Biochemist: The target is translation initiation factor IF-3 from unclassified Enterobacteriaceae, possibly just one domain of it: MNNLKLSKVRLNNENGKLIGIFSLNEALLKSEELNLDLVEINSNTTPPICKLMNYGKFLYKKKRIIKKKNNKILQIKEIKFRPVTNNNDYIIKTKKIIKFLKNGNKTKITIKFKGRETIHKNLGENILERIKKNICDNLKIAIIESFSKKLENQQLLMILAPKNNSI

The starting nanobody, numbered sequentially along its chain, is: QVQLQESGGGLVQAGGSLRLSCAASGNDPDEDFMGWYRQAPGKEREFVAAILENKWTFYADSVKGRFTISRDNAKNTVYLQMNSLKPEDTAVYYCASDIEFYWGQGTQVTVSS

Predicted starting complex, target first:
């Protein structure tokens, strides 16, 4: 068993019909292709259940029925870095990560390597460690839900979950 | 572009109070992330407190309840009110902007027993 099986999601389309079981990366690609948001509906199942939807439109339509304190709909946001990232890009993207987390979104942080950049794996790891230190250790606004141990598909990944219902 | 000037450090007795100030220029106070860090001799620089867009404040566990970060956007100045000071708070205190990218020169705080 490898760790990719634990990253699978049950993906429903906009109408609630099951499309299939995909890796989280495949589900995010499908959401990008359809210009929809990937929303985790139920994290207590294995695999977790996610749905493709326009989340802003969903909230607008649901406004009159949402008086329940159900805060379990989590949009997964993605922020991408290159292994060689200048300081201004790092600052802008890290502020976005903080805002996503404070707004209740899980945030996927991806270090994308192109071609021979893979020789700089350590630079990508340093970015993830820097983000971990600032966001998880210093600010304490998130926990690490998933963290890549190896370079797969020329990427390193870290998924942060907000501490809104911290244990 | 961003310039930070700390002031307000000094010598104080244990249990006393100080207020540090960080005058900023070149930043956007509506979008910035300002913070305070400190470094004791022979130790690594450590996080103390931060404020994001006047909305969220963050504190290291060692200073919660004793220190308060605040800002005055009209003066473009960030403050650190330090109460109930202990000898362990002795350090050079640095103002930082934009997630440790811009730093001030530091101001010494010494807490005597």
């Amino acid at each position: 068993m490898n760790n990719l099986k634990l990253s699978k999601v049950r993906l429903n389309n906009e109408n609630g019909k099951l499309i299939g079981i995909f890796s989280l990366n495949e589900a995010l690609l499908k959401s990008e292709e359809l210009n929809l948001d990937l929303v985790e509906i139920n994290s207590n199942t294995t695999p977790p259940i996610c749905k493709l939807m326009n989340y802003g439109k969903f909230l607008y339509k649901k406004k009159r029925i949402i008086k329940k304190k159900n805060n379990k709909i989590l949009q997964i946001k993605e922020i991408k870095f290159r292994p060689v990232t200048n300081n201004n890009d790092y600052i802008i993207k890290t502020k976005k990560i903080i805002k996503f987390l404070k707004n209740g979104n899980k945030t996927k942080i991806t270090i994308k390597f192109k071609g021979r950049e893979t020789i700089h794996k350590n630079l990508g790891e340093n970015i993830l460690e820097r983000i971990k230190k600032n966001i998880c250790d210093n600010l304490k606004i998130a926990i690490i839900e998933s963290f890549s141990k190896k370079l797969e598909n020329q990427q390193l990944l870290m998924i942060l979950a907000p501490k809104n219902n911290s244990i | 572009q961003v310039q930070l000037q700390e002031s307000g450090g000094g010598l104080v007795q244990a249990g006393g109070s100080l207020r540090l100030s960080c005058a900023a220029s070149g930043n956007d106070p509506d979008e910035d992330f300002m913070g305070w860090y400190r470094q004791a001799p022979g130790k690594e620089r450590e996080f103390v407190a931060a404020i994001l867009e006047n909305k969220w404040t963050f504190y290291a566990d060692s200073v919660k309840g004793r220190f308060t970060i605040s800002r005055d956007n009209a003066k473009n100045t960030v403050y650190l009110q330090m109460n109930s000071l202990k000898p362990e708070d002795t350090a050079v205190y640095y103002c930082a902007s934009d997630i440790e990218f811009y730093w001030g020169q530091g101001t010494q705080v010494t807490v005597s027993s």

Structural biologist: All the structures and outcomes we discuss are computed predictions, not experimental measurements.

Biochemist: The first mutant combines F58L in CDR2 with I99S in CDR3. Does that favour or disfavour predicted binding?

Structural biologist: It strongly disfavours it. In the starting design, binder F58 rests against the target's L139 and I141, and binder I99 against its T94 and N134. The mutant cannot be placed reliably on the target. Both replacements remove hydrophobic surface, a plausible cause, but this pair cannot apportion the blame. The starting design remains the template, our best so far.

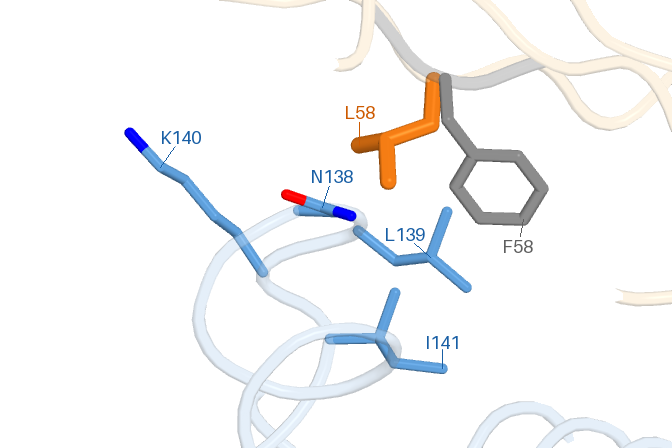
F58L overlaid on the earlier pose near target L139 and I141, with the old side chain gray, the new one orange and target residues blue. The close-ups each come from a single predicted structure, whose polar contacts are dashed; the text follows the consensus of the predictions, so the two can differ.

Biochemist: Compared with the template, does F58L alone improve predicted binding?

Structural biologist: No, it declines, though less steeply than with the pair, and the pose is again uncertain. Leucine is hydrophobic but lacks the broad ring face, so it probably covers target L139 and I141 less well. The gap between the two mutants suggests that I99S carries its own cost.

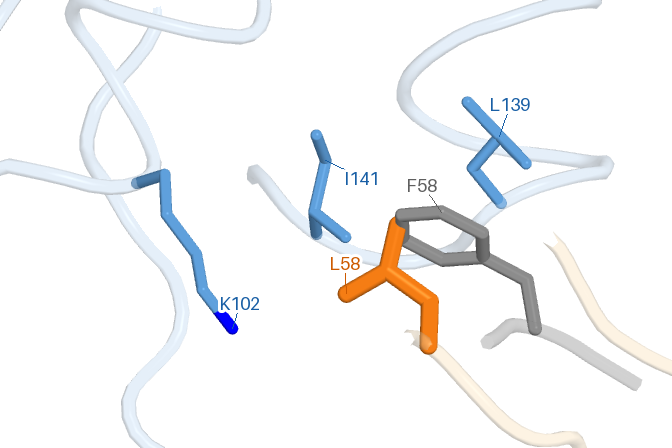
F58L beside target K102, L139 and I141.

Biochemist: With F58D, would you expect a stronger or weaker binder?

Structural biologist: Much weaker, with no dependable pose. Aspartate puts a short, charged side chain where the ring meets target L139 and I141. Burying a carboxylate there would mean shedding water with little in return, which may be why it fares worse than leucine.

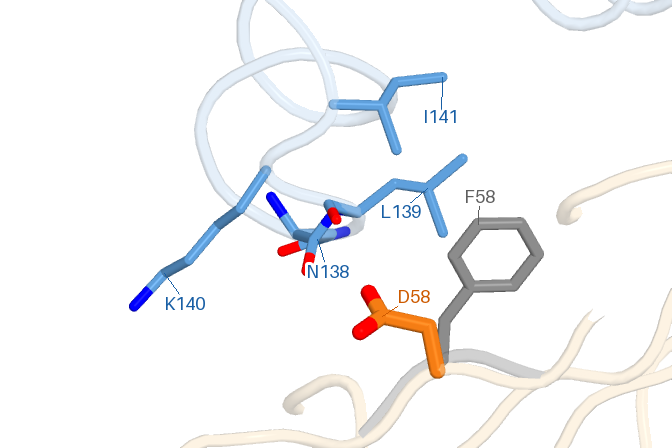
F58D overlaid on the earlier pose, near target N138, L139, K140 and I141.

Biochemist: How do E31S in CDR1 and E53K in CDR2 together affect predicted binding?

Structural biologist: They disfavour it heavily, and the model settles on no clear arrangement. In the template, both glutamates form salt bridges with target K99, and the E31 backbone hydrogen bonds to target K95. Removing both acids and adding a lysine probably suits this positively charged surface poorly, though I can't separate the two effects.

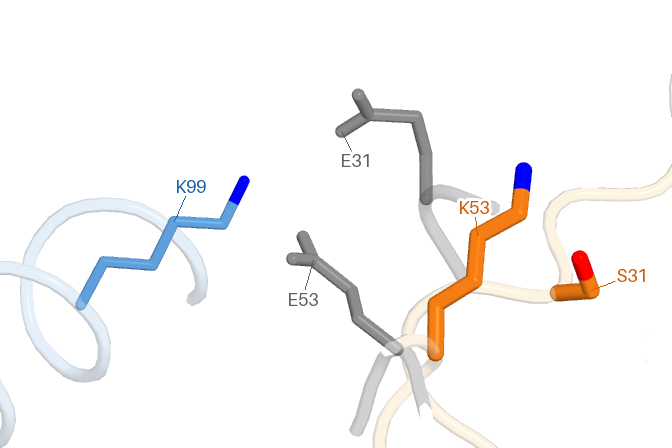
E31S and E53K overlaid on the earlier pose, near target K99.

Biochemist: Do I99L and F101Y, both in CDR3, improve on the template in the predictions?

Structural biologist: No, binding is on a par. Binder L99 keeps the contact with target T94 but loses N134, while Y101 lies against target N87 and I91 just as the phenylalanine does. These conservative replacements preserve most of the packing, and the template is unchanged.

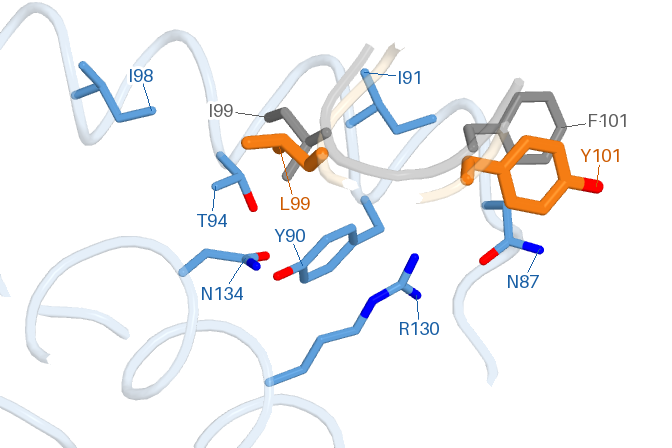
I99L and F101Y among target N87, I91, T94 and N134.

Biochemist: Would F33L in CDR1, together with F58L, give a stronger or weaker binder?

Structural biologist: A far weaker one is predicted, without a trustworthy pose. Binder F33 contacts target I98 and L139, adjoining the patch under F58. The drop exceeds that of F58L alone, so shrinking both rings may leave too little covering this hydrophobic area.

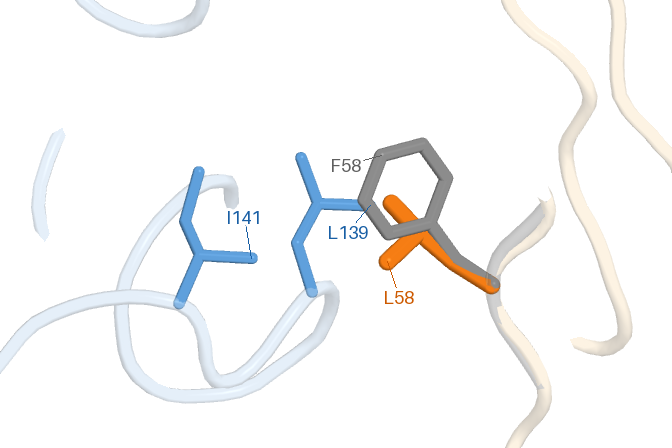
F58L overlaid on the earlier pose, beside target L139 and I141.

Biochemist: Does F101K favour or disfavour predicted binding?

Structural biologist: It favours it. The ring's packing against target N87 and I91 gives way to a hydrogen bond from the lysine to target N88, and binder I99 gains contact with target I91. A flexible chain with a polar tip may suit this asparagine-bearing part of the site. This mutant becomes the template.

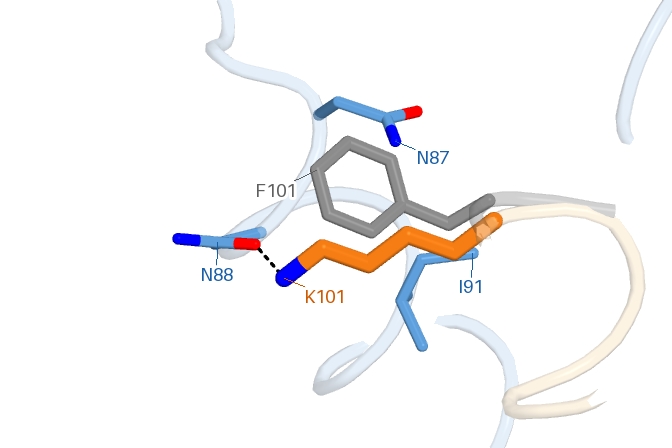
F101K beside target N87, N88 and I91.

Biochemist: Against that template, is binding improved by L52P in CDR2 plus D98S in CDR3?

Structural biologist: No, predicted binding falls sharply and the pose becomes unreliable. In the template, binder L52 leans on target K99, while binder D98 touches target I91 and forms a salt bridge with K95. Proline could distort CDR2, and serine offers less surface and no charge. Either or both could be responsible.

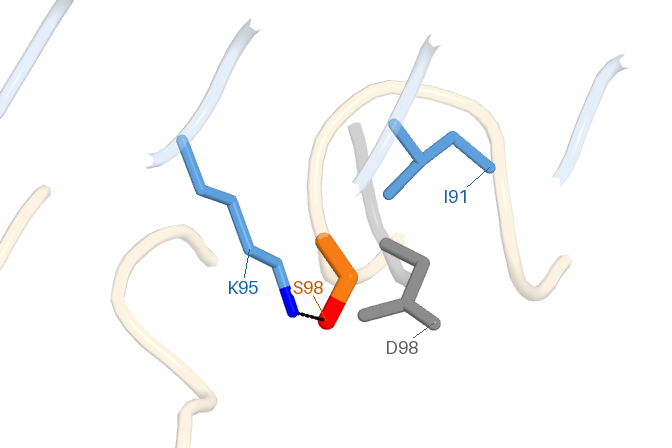
D98S near target I91 and K95.

Biochemist: Would you call a mutant with F58Q and D98V stronger or weaker?

Structural biologist: Much weaker in the model, which finds no convincing placement. Binder F58 in this template reaches target I98, K102, L139 and I141, a largely nonpolar surface that glutamine probably matches badly. Valine also gives up the salt bridge to target K95, but the earlier losses at position 58 mean we needn't assume that is the cause.

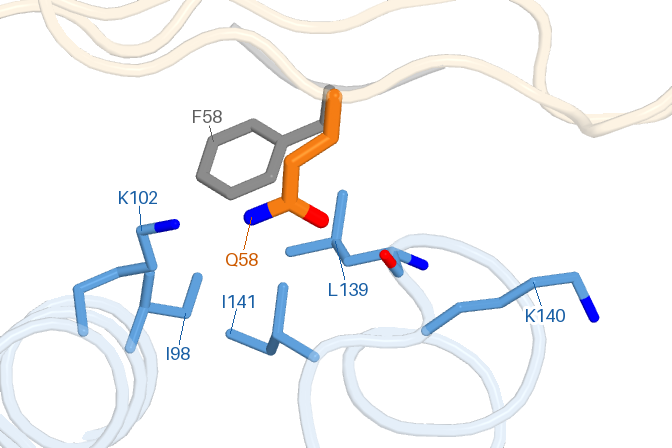
F58Q overlaid on the earlier pose, near target I98, K102, L139 and I141.

Biochemist: What does W56D in CDR2 do to predicted binding?

Structural biologist: It favours it. The tryptophan lies against target K99 and K102, whereas the aspartate only grazes K102. Binder D98 gains packing with target K95, but binder F33 loses target L139 and binder I99 loses target I91. Those contacts don't explain the gain; an acid near several lysines may simply be electrostatically favourable. D56 joins the template.

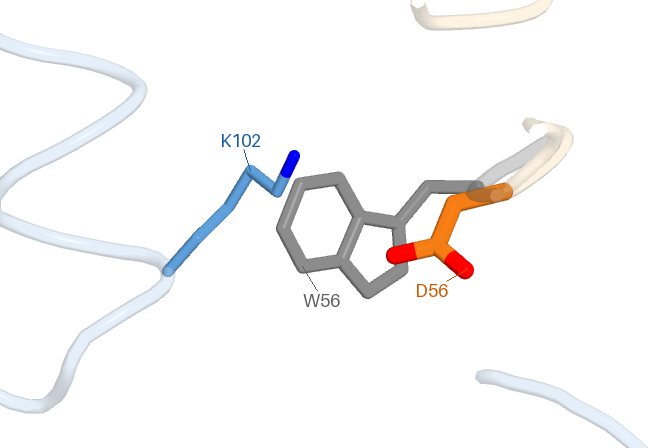
W56D near target K102, with the old binder overlaid on the new pose.

Biochemist: Does combining F58Y with K101V improve predicted binding over the template?

Structural biologist: Yes, it improves. Binder Y58 keeps the ring on target L139 and I141 and adds a hydrogen bond to K102. Binder V101 gives up the hydrogen bond to target N88, keeps I91, and picks up N87 and Y90.

Nearby, binder I99 gains contact with target K95 and N134, while binder D98 loses its packing on K95. Binder E100 exchanges its links to target R130 and N134 for a hydrogen bond to N138. Neither replacement can take sole credit, and both enter the template.

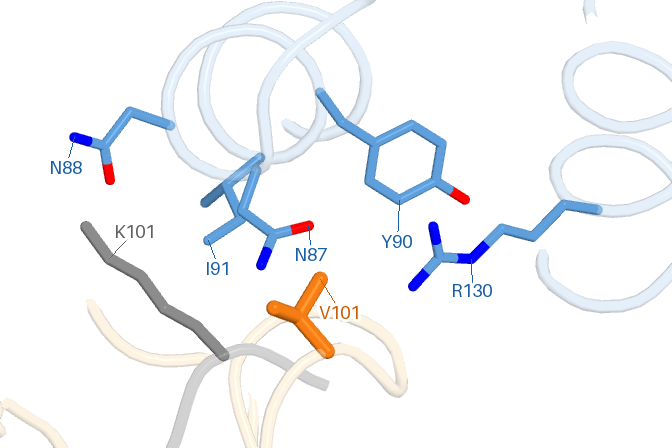
K101V among target N87, N88, Y90 and I91.

Biochemist: With I99L and E100G in CDR3, is the expected binder stronger or weaker?

Structural biologist: Stronger. Binder I99 contacts target T94, K95 and N134; L99 concentrates on N134, adding a backbone hydrogen bond. Binder E100 touches target N134 and hydrogen bonds to N138, whereas glycine merely brushes R130. Binder L52 also loses contact with target K102. Glycine might let the loop settle into that backbone bond, though its contribution isn't isolated. Both replacements are carried forward.

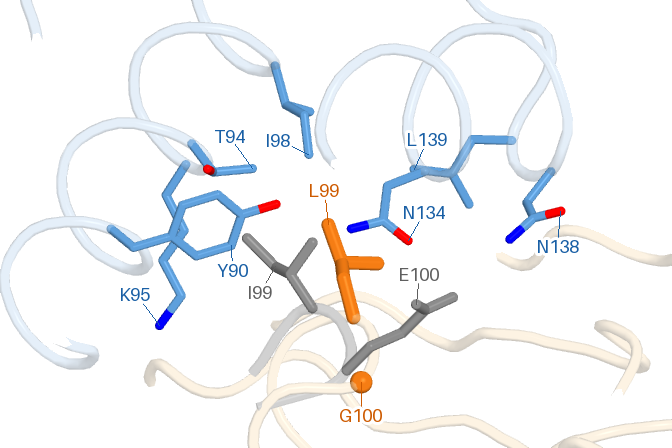
I99L and E100G near target T94, K95, N134 and N138.

Biochemist: Does E53D in CDR2 favour or disfavour predicted binding?

Structural biologist: It does neither. In this template, binder E53 no longer makes a lasting contact with the target, and nor does the aspartate. Shortening a free side chain while keeping its charge plausibly changes little, so E53 stays.

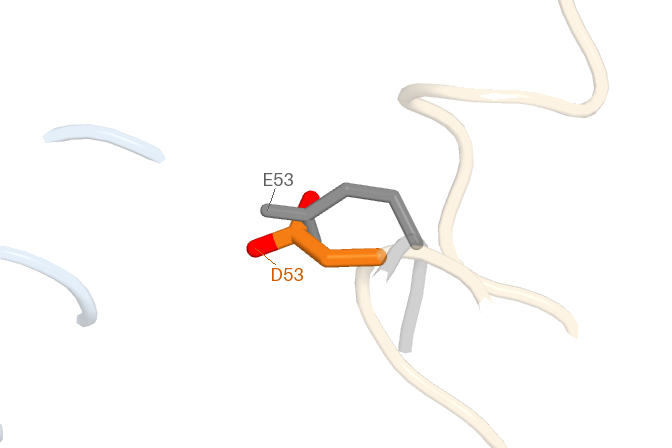
E53D, with no target residue close enough to be drawn.

Biochemist: Do E31D and F33I in CDR1 improve on the template?

Structural biologist: No, predicted binding is about level. Binder residue 31 hydrogen bonds to target K95 through its backbone, which either acid can do. I33 only skims target K95 and I98, where the phenylalanine sits against both, and binder L52 regains target K102, perhaps compensating. The template stays as it is.

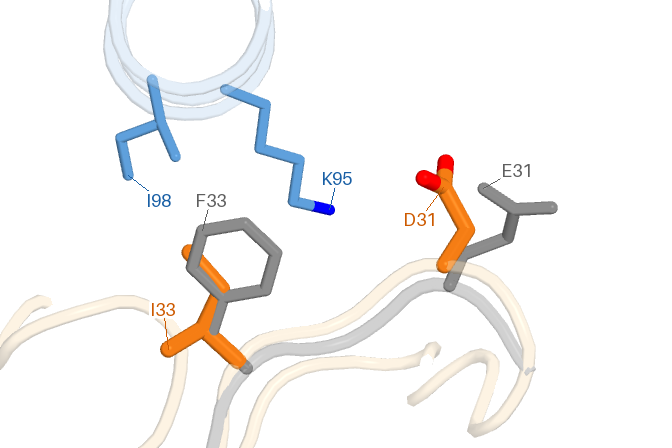
E31D and F33I near target K95 and I98.

Biochemist: Would F33W with Y58W make a stronger or weaker binder?

Structural biologist: A far weaker one, by prediction. Binder W33 retains target K95 and I98. W58, however, shifts from target L139 and I141 to I98 and K102, losing the tyrosine's hydrogen bond. A salt bridge that the template makes between binder D56 and target K102 disappears too. The contacts point to poor fit at position 58, although two bulky rings could also crowd each other.

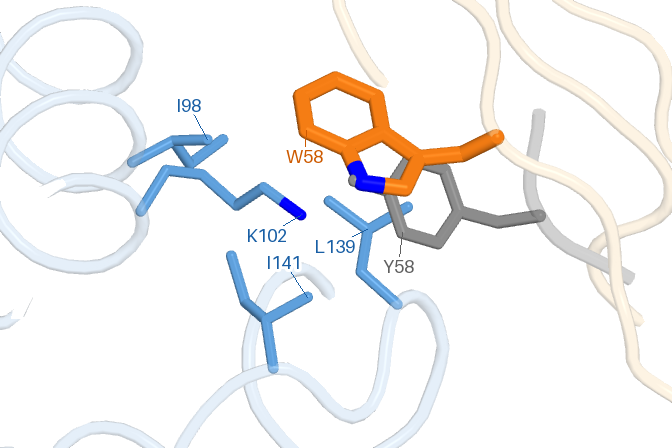
Y58W among target I98, K102, L139 and I141.

Biochemist: Is D98W in CDR3 predicted to favour or disfavour binding?

Structural biologist: Neither. The aspartate touches target I91 and pairs with K95; tryptophan packs against both, and binder E31 takes up a salt bridge to K95. The acid at binder position 98 therefore looks replaceable when packing and a neighbouring charge make up for it. The template keeps D98.

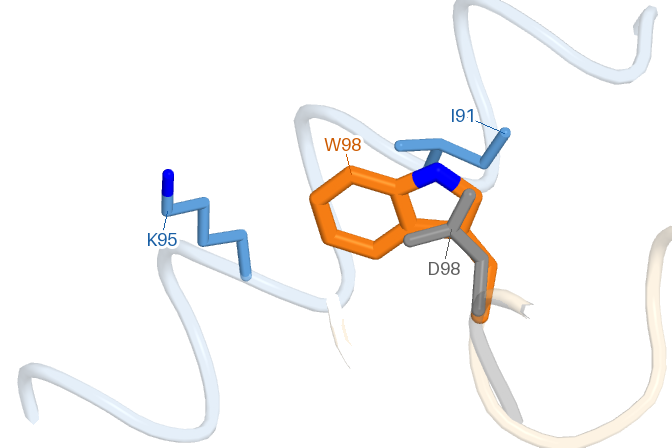
D98W beside target I91 and K95.

Biochemist: Compared with the template, does F33I alone improve predicted binding?

Structural biologist: No, it is on a par. Isoleucine keeps the contact with target K95 but loses I98, while binder L52 again picks up target K102. An aromatic ring at binder position 33 seems dispensable here, with Y58 in place. F33 is retained.

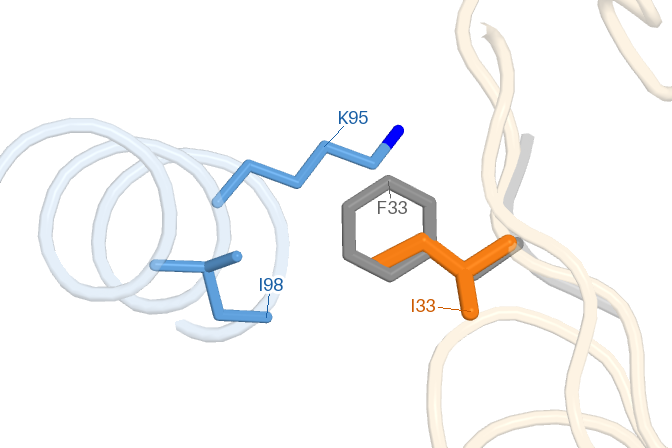
F33I beside target K95 and I98.

Biochemist: And would L99Y in CDR3 be stronger or weaker?

Structural biologist: Weaker, in the model. Tyrosine keeps the backbone hydrogen bond to target N134 and trades packing there for I91, T94, K95 and I98. But binder F33 loses target K95 and I98, and binder D98 loses its salt bridge to K95. The larger ring appears to gain its contacts by displacing its neighbours, so L99 stays.

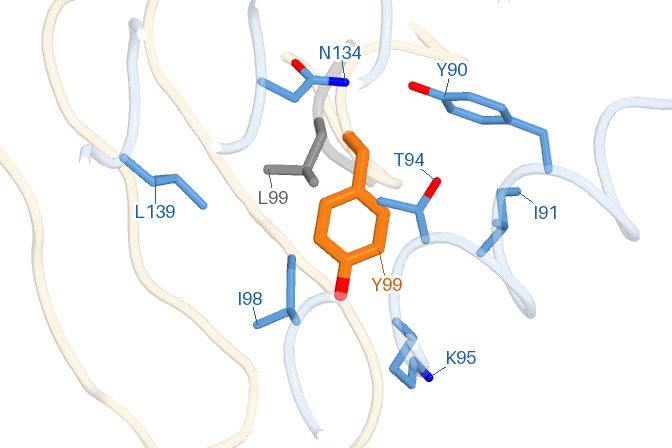
L99Y among target I91, T94, K95, I98 and N134.

Biochemist: Which design comes out best overall?

Structural biologist: The template carrying W56D, F58Y, I99L, E100G and F101V, which has a confidently modelled interface and is predicted to bind far better than the start: QVQLQESGGGLVQAGGSLRLSCAASGNDPDEDFMGWYRQAPGKEREFVAAILENKDTYYADSVKGRFTISRDNAKNTVYLQMNSLKPEDTAVYYCASDLGVYWGQGTQVTVSS

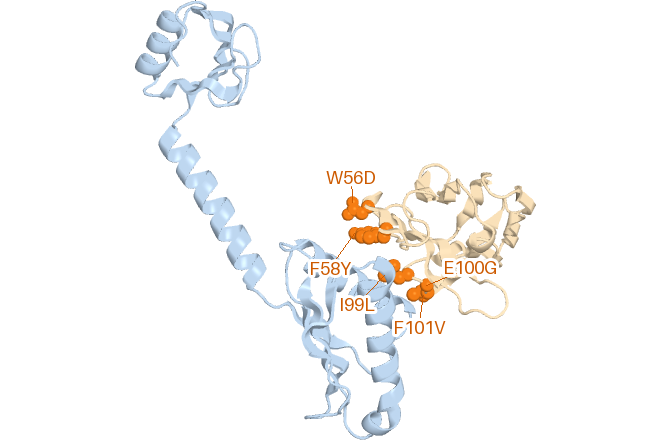
The whole final complex, with the target pale blue, the binder pale orange and side chains that differ from the start as orange spheres.

Biochemist: So what does this target want from a binder?

Structural biologist: The predictions favour hydrophobic packing bordered by acids. Binder position 58 is the most demanding, preferring phenylalanine or tyrosine over target L139 and I141, with tyrosine also bonding to K102. Binder F33 covers target K95 and I98, though isoleucine serves as well, and framework F47 meets target N138.

Among the acids, binder D32 and D98 pair with target K95, D56 with K102 and framework D61 with K140, while the E31 backbone also bonds to K95. In CDR3, the favoured combination is leucine at 99 against target N134, glycine at 100, and valine at 101 against target N87, Y90 and I91.

The predictions argue against smaller or charged side chains at binder position 58, tryptophans at both 33 and 58, and serine or tyrosine at 99. They also disfavour pairing L52P with D98S, and removing the acids at 31 and 53 while adding a lysine opposite this already lysine-rich surface.